The target was the cobalamin synthesis protein cobW-like protein from Paraburkholderia silvatlantica.

Target sequence: MTHTHDDDVMSFVYRNTTPLDQEKLDAFFGTIVSIYGASMLRYKGVLNIAGLDRRLVFHGVHMIFGADFGKAWSPNDIRETRIVFIGKQLPADIIKAGLDGCA

Starting nanobody (numbered sequentially along the chain, like the target): DVQLVESGGGLVHPGGSLRLSCAASGRTDYILEMGWFRQAPGKDREFVAAISRLINKTYYADSVQGRFTISRDNDKNSVYLQMNSLKPEDTAVYYCAAAERFSNAYKPENYDYWGRGTQVTVSS

Structure prediction before any mutation:
Amino acid sequence: MTHTHDDDVMSFVYRNTTPLDQEKLDAFFGTIVSIYGASMLRYKGVLNIAGLDRRLVFHGVHMIFGADFGKAWSPNDIRETRIVFIGKQLPADIIKAGLDGCA
Amino acid sequence: DVQLVESGGGLVHPGGSLRLSCAASGRTDYILEMGWFRQAPGKDREFVAAISRLINKTYYADSVQGRFTISRDNDKNSVYLQMNSLKPEDTAVYYCAAAERFSNAYKPENYDYWGRGTQVTVSS
Repeated sequence: MTHTHDDDVMSFVYRNTTPLDQEKLDAFFGTIVSIYGASMLRYKGVLNIAGLDRRLVFHGVHMIFGADFGKAWSPNDIRETRIVFIGKQLPADIIKAGLDGCA
Repeated sequence: DVQLVESGGGLVHPGGSLRLSCAASGRTDYILEMGWFRQAPGKDREFVAAISRLINKTYYADSVQGRFTISRDNDKNSVYLQMNSLKPEDTAVYYCAAAERFSNAYKPENYDYWGRGTQVTVSS
């Protein structure tokens, strides 16, 4: 009996307390949605953008992407970027390295 | 907060081209989407085109698809509308709009900031 793994789903979480540069994020997300969007079943998170006092809340399903600025960081918050990726055969190390490159 | 200033409008013959510009100033770092709407006399304001940050998604109203191109200058907080093959039906005041969200809903109520508009007239 031959078994096919066409429904295998993986997930990973990216975390970083270093603020991310908005211009680099713009370039990076455009790239990963173009290349991996069909394989990304869901991705969502909160971004800590350098120089901005509000967290950026975003979510996507494949090529469909939405975002808005959510609540401001409180003075006592530890500002953290946190993104959950869910999909098939996602290159977690490549995506995490690209996000680190936005810091 | 955010000020939007349009330029580039004018009078052009049918089949001609114009390039509109919209410069954003003020607290622009929270802008996630910019676009263009237009309003002809006696009609409702209608969507023309939009472009978003993060994934550089563009969207066009059916009536302008293939003729108009929206683009963005990341360094200058500016968007442009290249309008080719203009028709008399394109005559309107064109408004720049900006939003602190990106949601695939291209309706006036989803945009937070508006320019004063620039007149485009297409006639013989």

All structures and binding outcomes here were computed, and none was checked by experiment.

## Candidate 1: Pro108Leu

In the Pro108Leu variant, predicted binding was about as strong as in the starting nanobody, which remained the working design. Neither proline nor leucine at this CDR3 position made steady contact with the target.

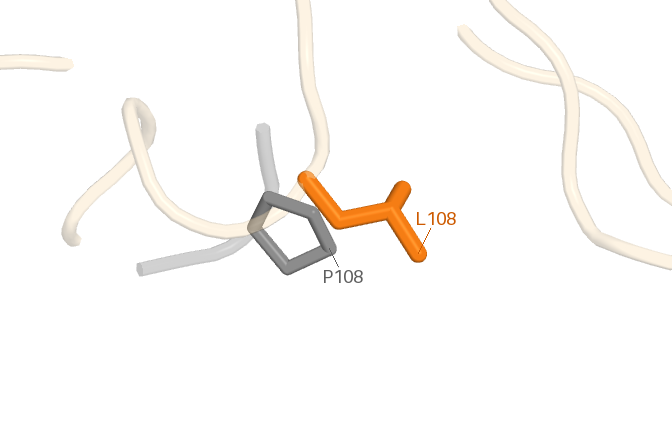
Pro108Leu, with the old side chain in gray and the new in orange; target residues, blue elsewhere, are too distant to appear. In every panel, a dashed line is a polar contact in that particular model; a bond that most other predictions lack is treated as absent in the text.

## Candidate 2: Leu54Lys

Incorporating Leu54Lys sharply reduced predicted affinity, and the replacement was dropped. The binder's Leu54, in CDR2, had rested against target Leu56 and Phe65, with backbone hydrogen bonds to target Asp26 and Gly30. The variant could not be placed reliably, probably because a charged amine is costly to bury among hydrophobic groups.

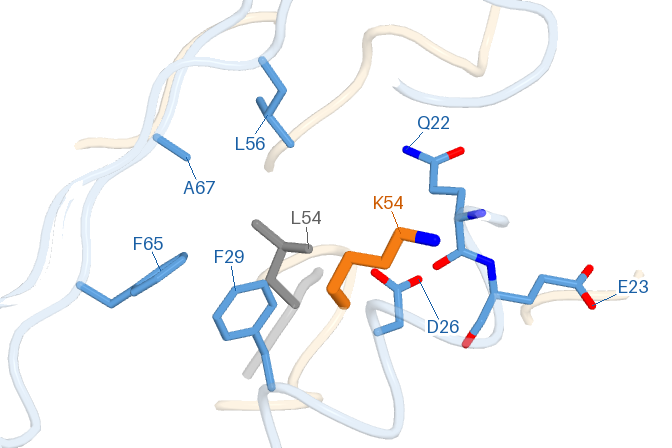
Leu54Lys, overlaid on the earlier pose, near target Asp26, Phe29, Leu56 and Phe65.

## Candidate 3: Tyr30Trp

Tyr30Trp in CDR1 strongly disfavored modelled binding and was not kept. The tyrosine had lain against target Leu52, Arg54 and Phe69 and hydrogen-bonded to the backbone of target Asp53 and Arg54. No dependable pose emerged with tryptophan, which is bulkier and lacks the hydroxyl, suggesting a site particular about both shape and hydrogen bonding.

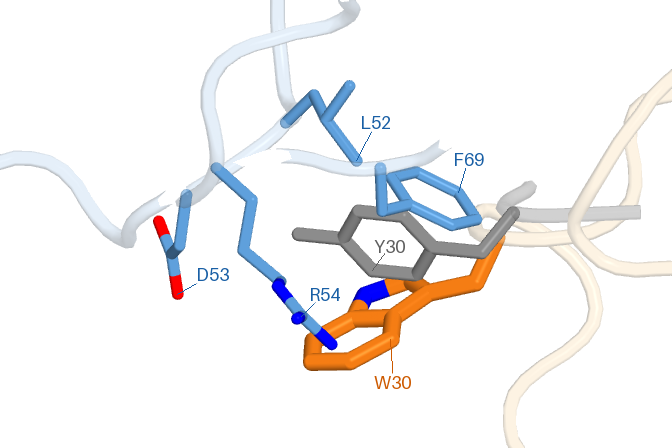
Tyr30Trp beside target Leu52, Asp53, Arg54 and Phe69.

## Candidate 4: Met34Thr, Ser52Val and Tyr106Ala

Introducing Met34Thr, Ser52Val and Tyr106Ala together improved predicted binding, and this became the working design. The three positions, in CDR1, CDR2 and CDR3 respectively, had no steady target contact before or after. The binder's Leu54, however, gained contacts with target Phe29 and Leu47. The loops may have settled differently, but no single replacement could be credited.

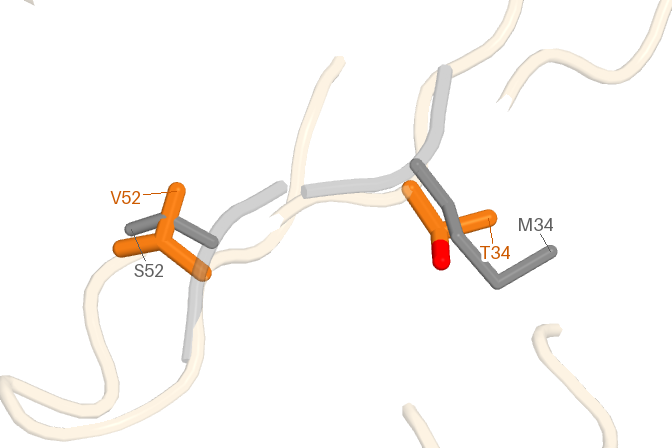
Met34Thr and Ser52Val, with no target residue close enough to draw.

## Candidate 5: Ala105Val

In models of the complex, the Ala105Val variant bound more favorably than the working design and took its place. Neither side chain at this CDR3 position touched the target consistently, so the contacts did not explain the gain.

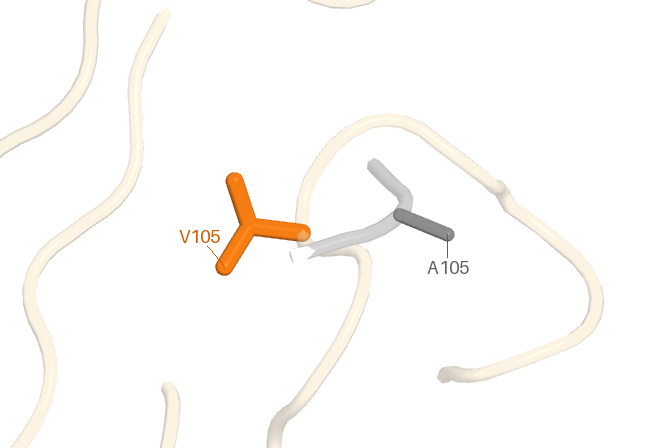
Ala105Val, with the old binder overlaid on the new pose and no target residue in range.

## Candidate 6: Arg53Gln, Asn56Lys and Arg101Phe

With Arg53Gln, Asn56Lys and Arg101Phe, predicted binding was far weaker than in the working design, and all three were discarded. In CDR2, Arg53 had hydrogen-bonded to target Gln22 and formed a salt bridge with target Asp26, which the binder's Asn56 also touched. In CDR3, Arg101 had leaned on target Asp68. The variant had no reliable pose. Removing two arginines from beside acidic residues was a plausible cause, though the effects could not be separated.

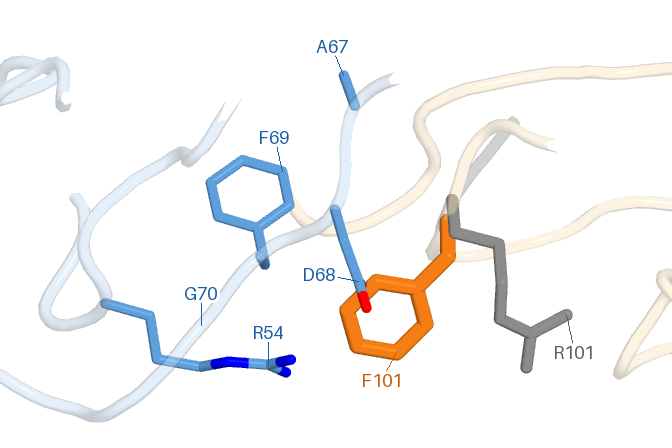
Arg101Phe, overlaid on the earlier pose, near target Arg54, Asp68 and Phe69.

## Candidate 7: Leu54Asn

Incorporating Leu54Asn greatly lowered predicted affinity, so leucine stayed. By now it occupied a hydrophobic pocket formed by target Leu25, Phe29, Leu47, Phe58 and Phe65. Asparagine is similar in size, yet gave no trustworthy pose, presumably because its polar amide found few partners there.

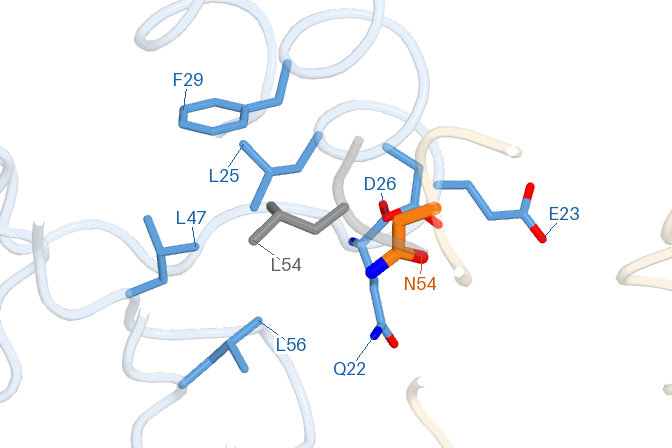
Leu54Asn, overlaid on the earlier pose, near target Leu25, Phe29, Leu47 and Leu56.

## Candidate 8: Leu32Trp

Leu32Trp in CDR1 heavily disfavored predicted binding and was set aside. Leucine had touched target Leu56, Ala67, Asp68 and Phe69, whereas tryptophan kept only Leu56 and Phe69. The backbone hydrogen bond between binder Glu100 and target Phe69 also disappeared. The large ring probably fitted poorly and pushed CDR3 away from this target strand.

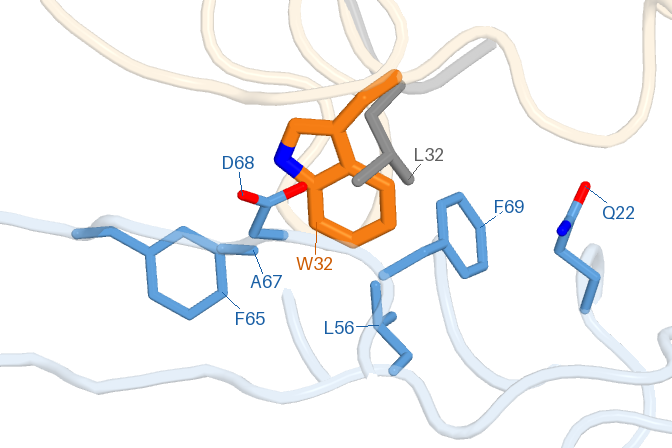
Leu32Trp among target Leu56, Ala67, Asp68 and Phe69.

## Candidate 9: Asn56Tyr

Introducing Asn56Tyr brought a decline in predicted binding, and the working design stood. Asparagine had sat against target Asp26, which tyrosine only grazed, and binder Glu100 lost its backbone bond to target Phe69. An aromatic ring seemed to offer little beside this acidic helix residue.

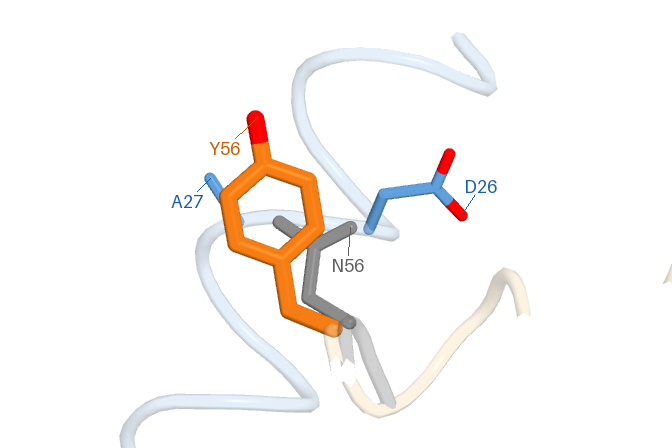
Asn56Tyr beside target Asp26 and Ala27.

## Candidate 10: Ile55His

The Ile55His variant bound less favorably than the working design in the modelled complex and was not adopted. Both side chains at this CDR2 position touched target Phe65, while the binder's Leu54 traded target Leu25 for Leu56. The more polar histidine was probably a poorer partner for the phenyl ring.

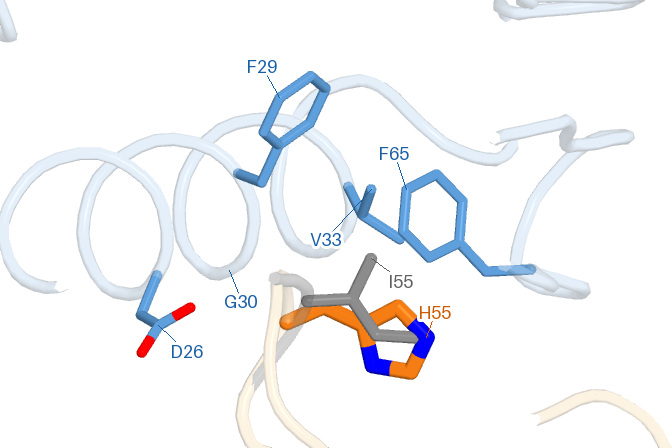
Ile55His near target Phe29, Val33 and Phe65.

## Candidate 11: Leu32Ile

In the Leu32Ile variant, computed binding was weaker than in the working design, which kept its leucine. Isoleucine held on to target Ala67, Asp68 and Phe69 but lost Leu56. The binder's Leu54 picked up that residue while losing target Leu47 and Phe58. Since the isomers differ only in branching, shape appeared to matter as well as hydrophobicity.

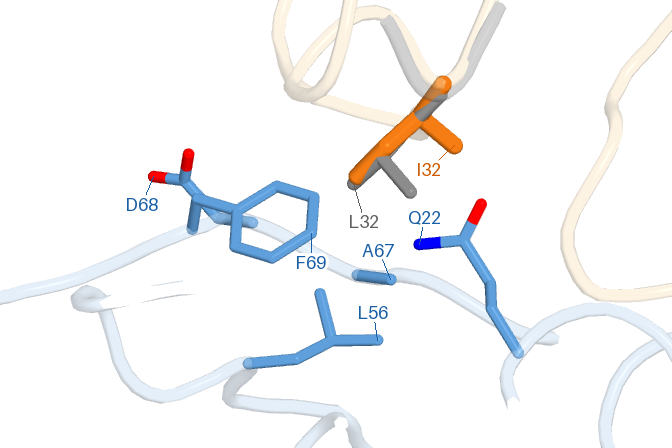
Leu32Ile among target Leu56, Ala67, Asp68 and Phe69.

## Candidate 12: Tyr30Met

Incorporating Tyr30Met reduced predicted affinity, and it was not carried forward. Methionine still touched target Arg54 and Phe69, but lost Leu52 and the hydrogen bond to the Asp53 backbone. Binder Arg53 lost its hydrogen bond to target Gln22, and binder Glu100 lost both its salt bridge to target Arg54 and its backbone bond to Phe69. A new hydrogen bond from binder Asn74 to target Glu23 apparently did not compensate. Tyrosine's ring and hydroxyl may have steadied the wider interface.

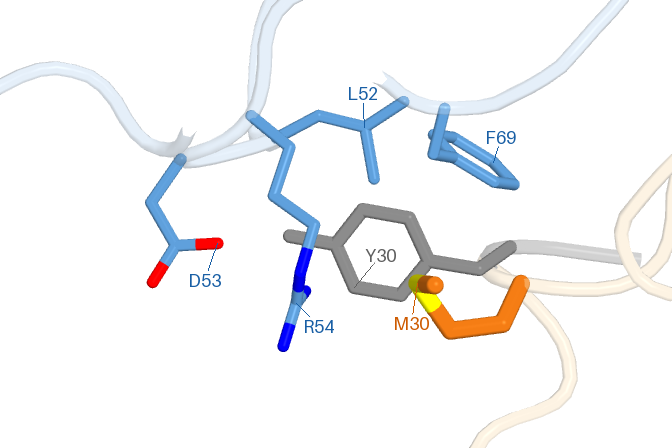
Tyr30Met beside target Leu52, Asp53, Arg54 and Phe69.

## Candidate 13: Leu54Tyr

Leu54Tyr in CDR2 strongly disfavored modelled binding and was dropped. Tyrosine kept the backbone bond to target Asp26 and the contact with Leu25, but left Phe29, Leu47, Phe58 and Phe65. It lay instead against target Ile49, Leu56 and Gln22, hydrogen-bonding to the last, while binder Glu100 lost its backbone bond to target Phe69. The ring seemed too large or polar for leucine's place.

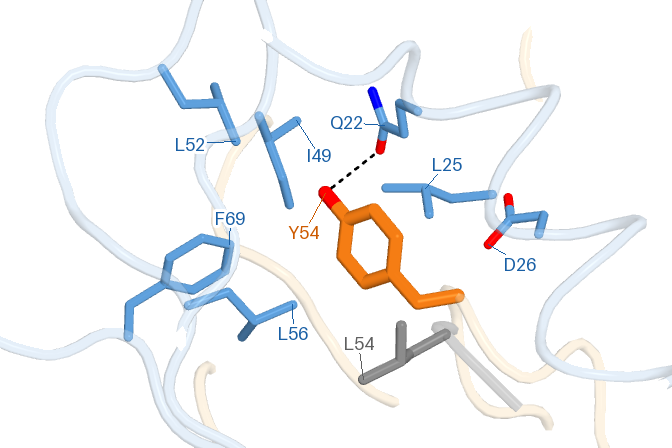
Leu54Tyr near target Gln22, Leu25, Ile49 and Leu56.

## Candidate 14: Arg53Glu

Introducing Arg53Glu caused a steep fall in predicted binding, so arginine was retained. It had paired with target Asp26 and hydrogen-bonded to Gln22, whereas the glutamate variant had no credible pose. Reversing the charge likely turned attraction into repulsion on a helix carrying both Glu23 and Asp26.

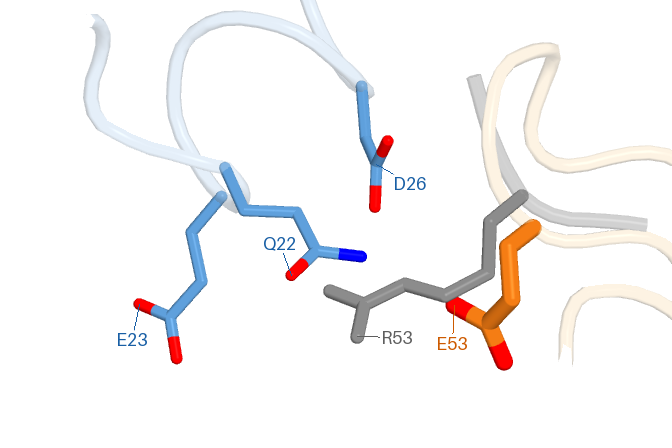
Arg53Glu facing target Gln22, Glu23 and Asp26.

## Candidate 15: Leu54Arg

In models of the complex, the Leu54Arg variant bound far less favorably than the working design and was discarded. No reliable pose was found. As with lysine, a long, charged side chain appeared unsuited to the target's hydrophobic pocket, despite the acidic Asp26 nearby.

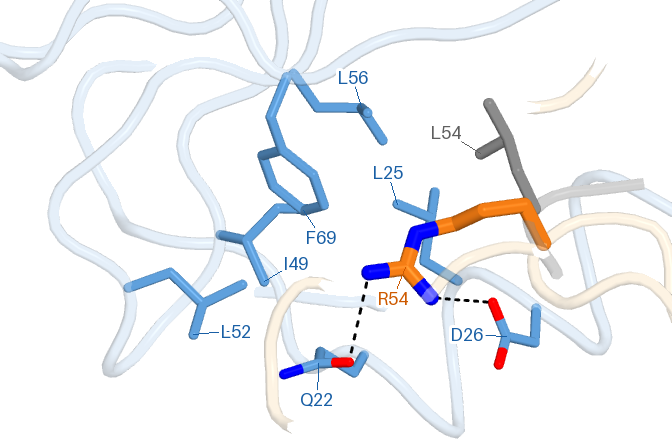
Leu54Arg, overlaid on the earlier pose, near target Leu25, Asp26, Ile49 and Leu56.

## Candidate 16: Asp29Gln

In the Asp29Gln variant, predicted binding roughly matched the working design, which stayed unchanged. Both residues at this CDR1 position touched only target Leu52, so the negative charge seemed dispensable.

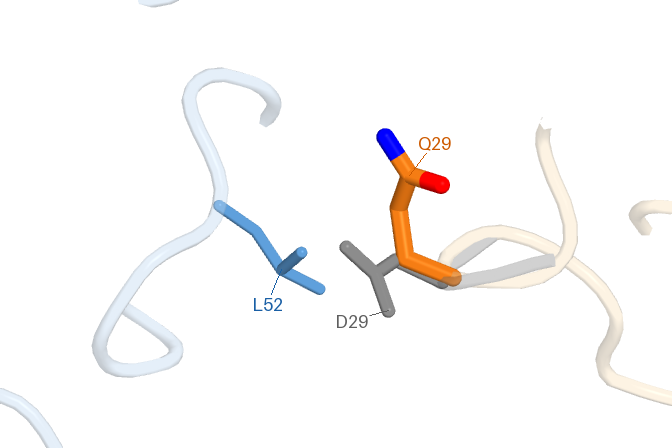
Asp29Gln beside target Leu52.

## Candidate 17: Leu54Ile, Glu100Arg and Phe102Trp

Incorporating Leu54Ile, Glu100Arg and Phe102Trp lowered predicted affinity, and none was kept. Isoleucine retained the backbone bond to target Asp26 but, within the pocket, touched only Phe29 and Leu56. In CDR3, Arg100 put a positive charge beside target Arg54, where glutamate had made a salt bridge, and lost the backbone bond to target Phe69. Trp102 preserved phenylalanine's contacts with target Phe65, Gly66 and Ala67. Looser pocket packing and charge repulsion were both plausible causes, but neither was isolated.

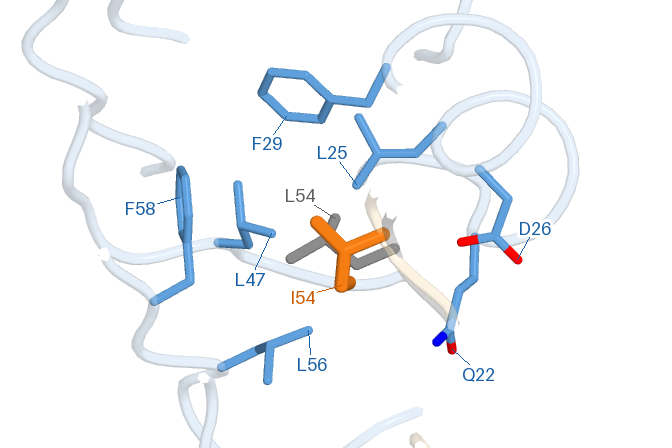
Leu54Ile near target Leu25, Phe29, Leu47, Leu56 and Phe58.

## Candidate 18: Phe102Ile

Phe102Ile in CDR3 favored predicted binding and entered the working design. Like phenylalanine, isoleucine lay along target Phe65, Gly66 and Ala67, with a backbone hydrogen bond to Ala67. Binder Ile55 gained target Val33, binder Leu54 exchanged target Leu25 for Leu56, and binder Leu32 lost target Ala67 and Asp68. Isoleucine's preference for extended backbones may have suited pairing with the target strand, though the mixed contact changes left the cause uncertain.

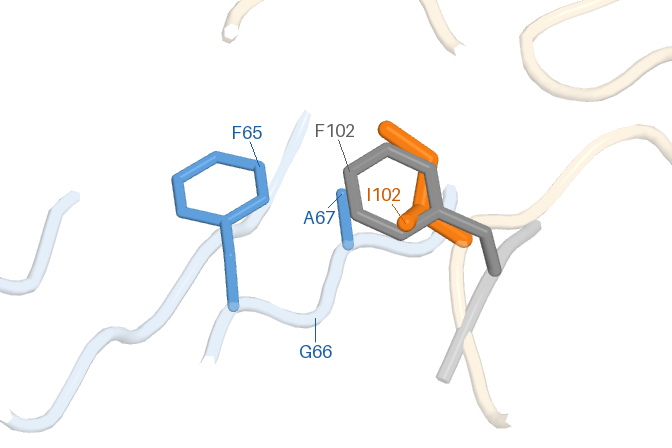
Phe102Ile along target Phe65, Gly66 and Ala67.

## Candidate 19: Arg53Asn

Introducing Arg53Asn led to a decline in predicted binding, and arginine stayed. Asparagine only brushed target Gln22 and Asp26, without the hydrogen bond or salt bridge. It probably lacked the necessary reach and charge, although it fared less badly than the acidic glutamate had.

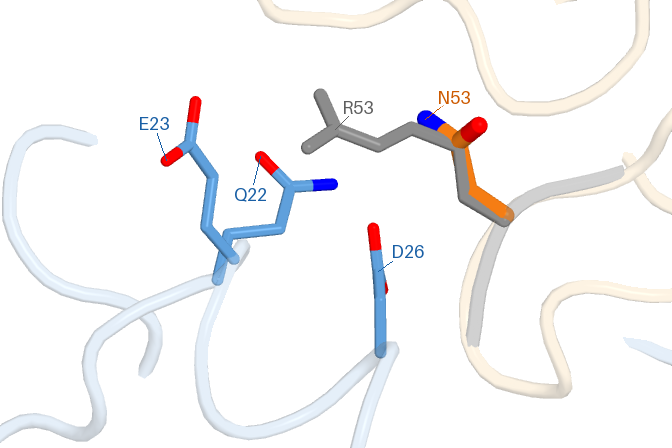
Arg53Asn facing target Gln22, Glu23 and Asp26.

## What the predictions favored

The best design was candidate 18, carrying Met34Thr, Ser52Val, Phe102Ile, Ala105Val and Tyr106Ala. Its interface was modelled with confidence, and its predicted binding was far better than the starting nanobody's.

Final sequence: DVQLVESGGGLVHPGGSLRLSCAASGRTDYILETGWFRQAPGKDREFVAAIVRLINKTYYADSVQGRFTISRDNDKNSVYLQMNSLKPEDTAVYYCAAAERISNVAKPENYDYWGRGTQVTVSS

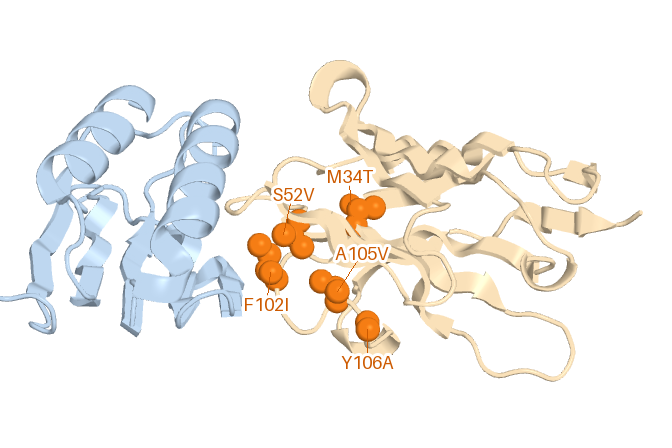
The final complex, with the target in pale blue, the binder in pale orange and the replaced side chains as orange spheres.

The predictions favored a hydrophobic core in CDR2, with binder Leu54 against target Leu47, Leu56 and Phe65, and binder Ile55 against target Phe29, Val33 and Phe65. Beside it, they favored a long, positive side chain at binder position 53 to engage target Gln22 and Asp26. Framework Arg72 also paired with Asp26 in the final model.

In CDR1, they preferred Tyr30, for packing and hydrogen bonding around target Leu52, Asp53 and Arg54, and Leu32, for its fit against target Leu56 and Phe69. In CDR3, isoleucine at 102 did better than phenylalanine while keeping the backbone bond to target Ala67. Binder positions 29 and 108 each tolerated the one replacement tried, and positions without direct contact also yielded predicted gains.

The choices to avoid, according to the models, were charged, polar or bulky residues at binder position 54, histidine at 55, tyrosine at 56, an acidic or short neutral side chain at 53, and departures from tyrosine at 30 or leucine at 32.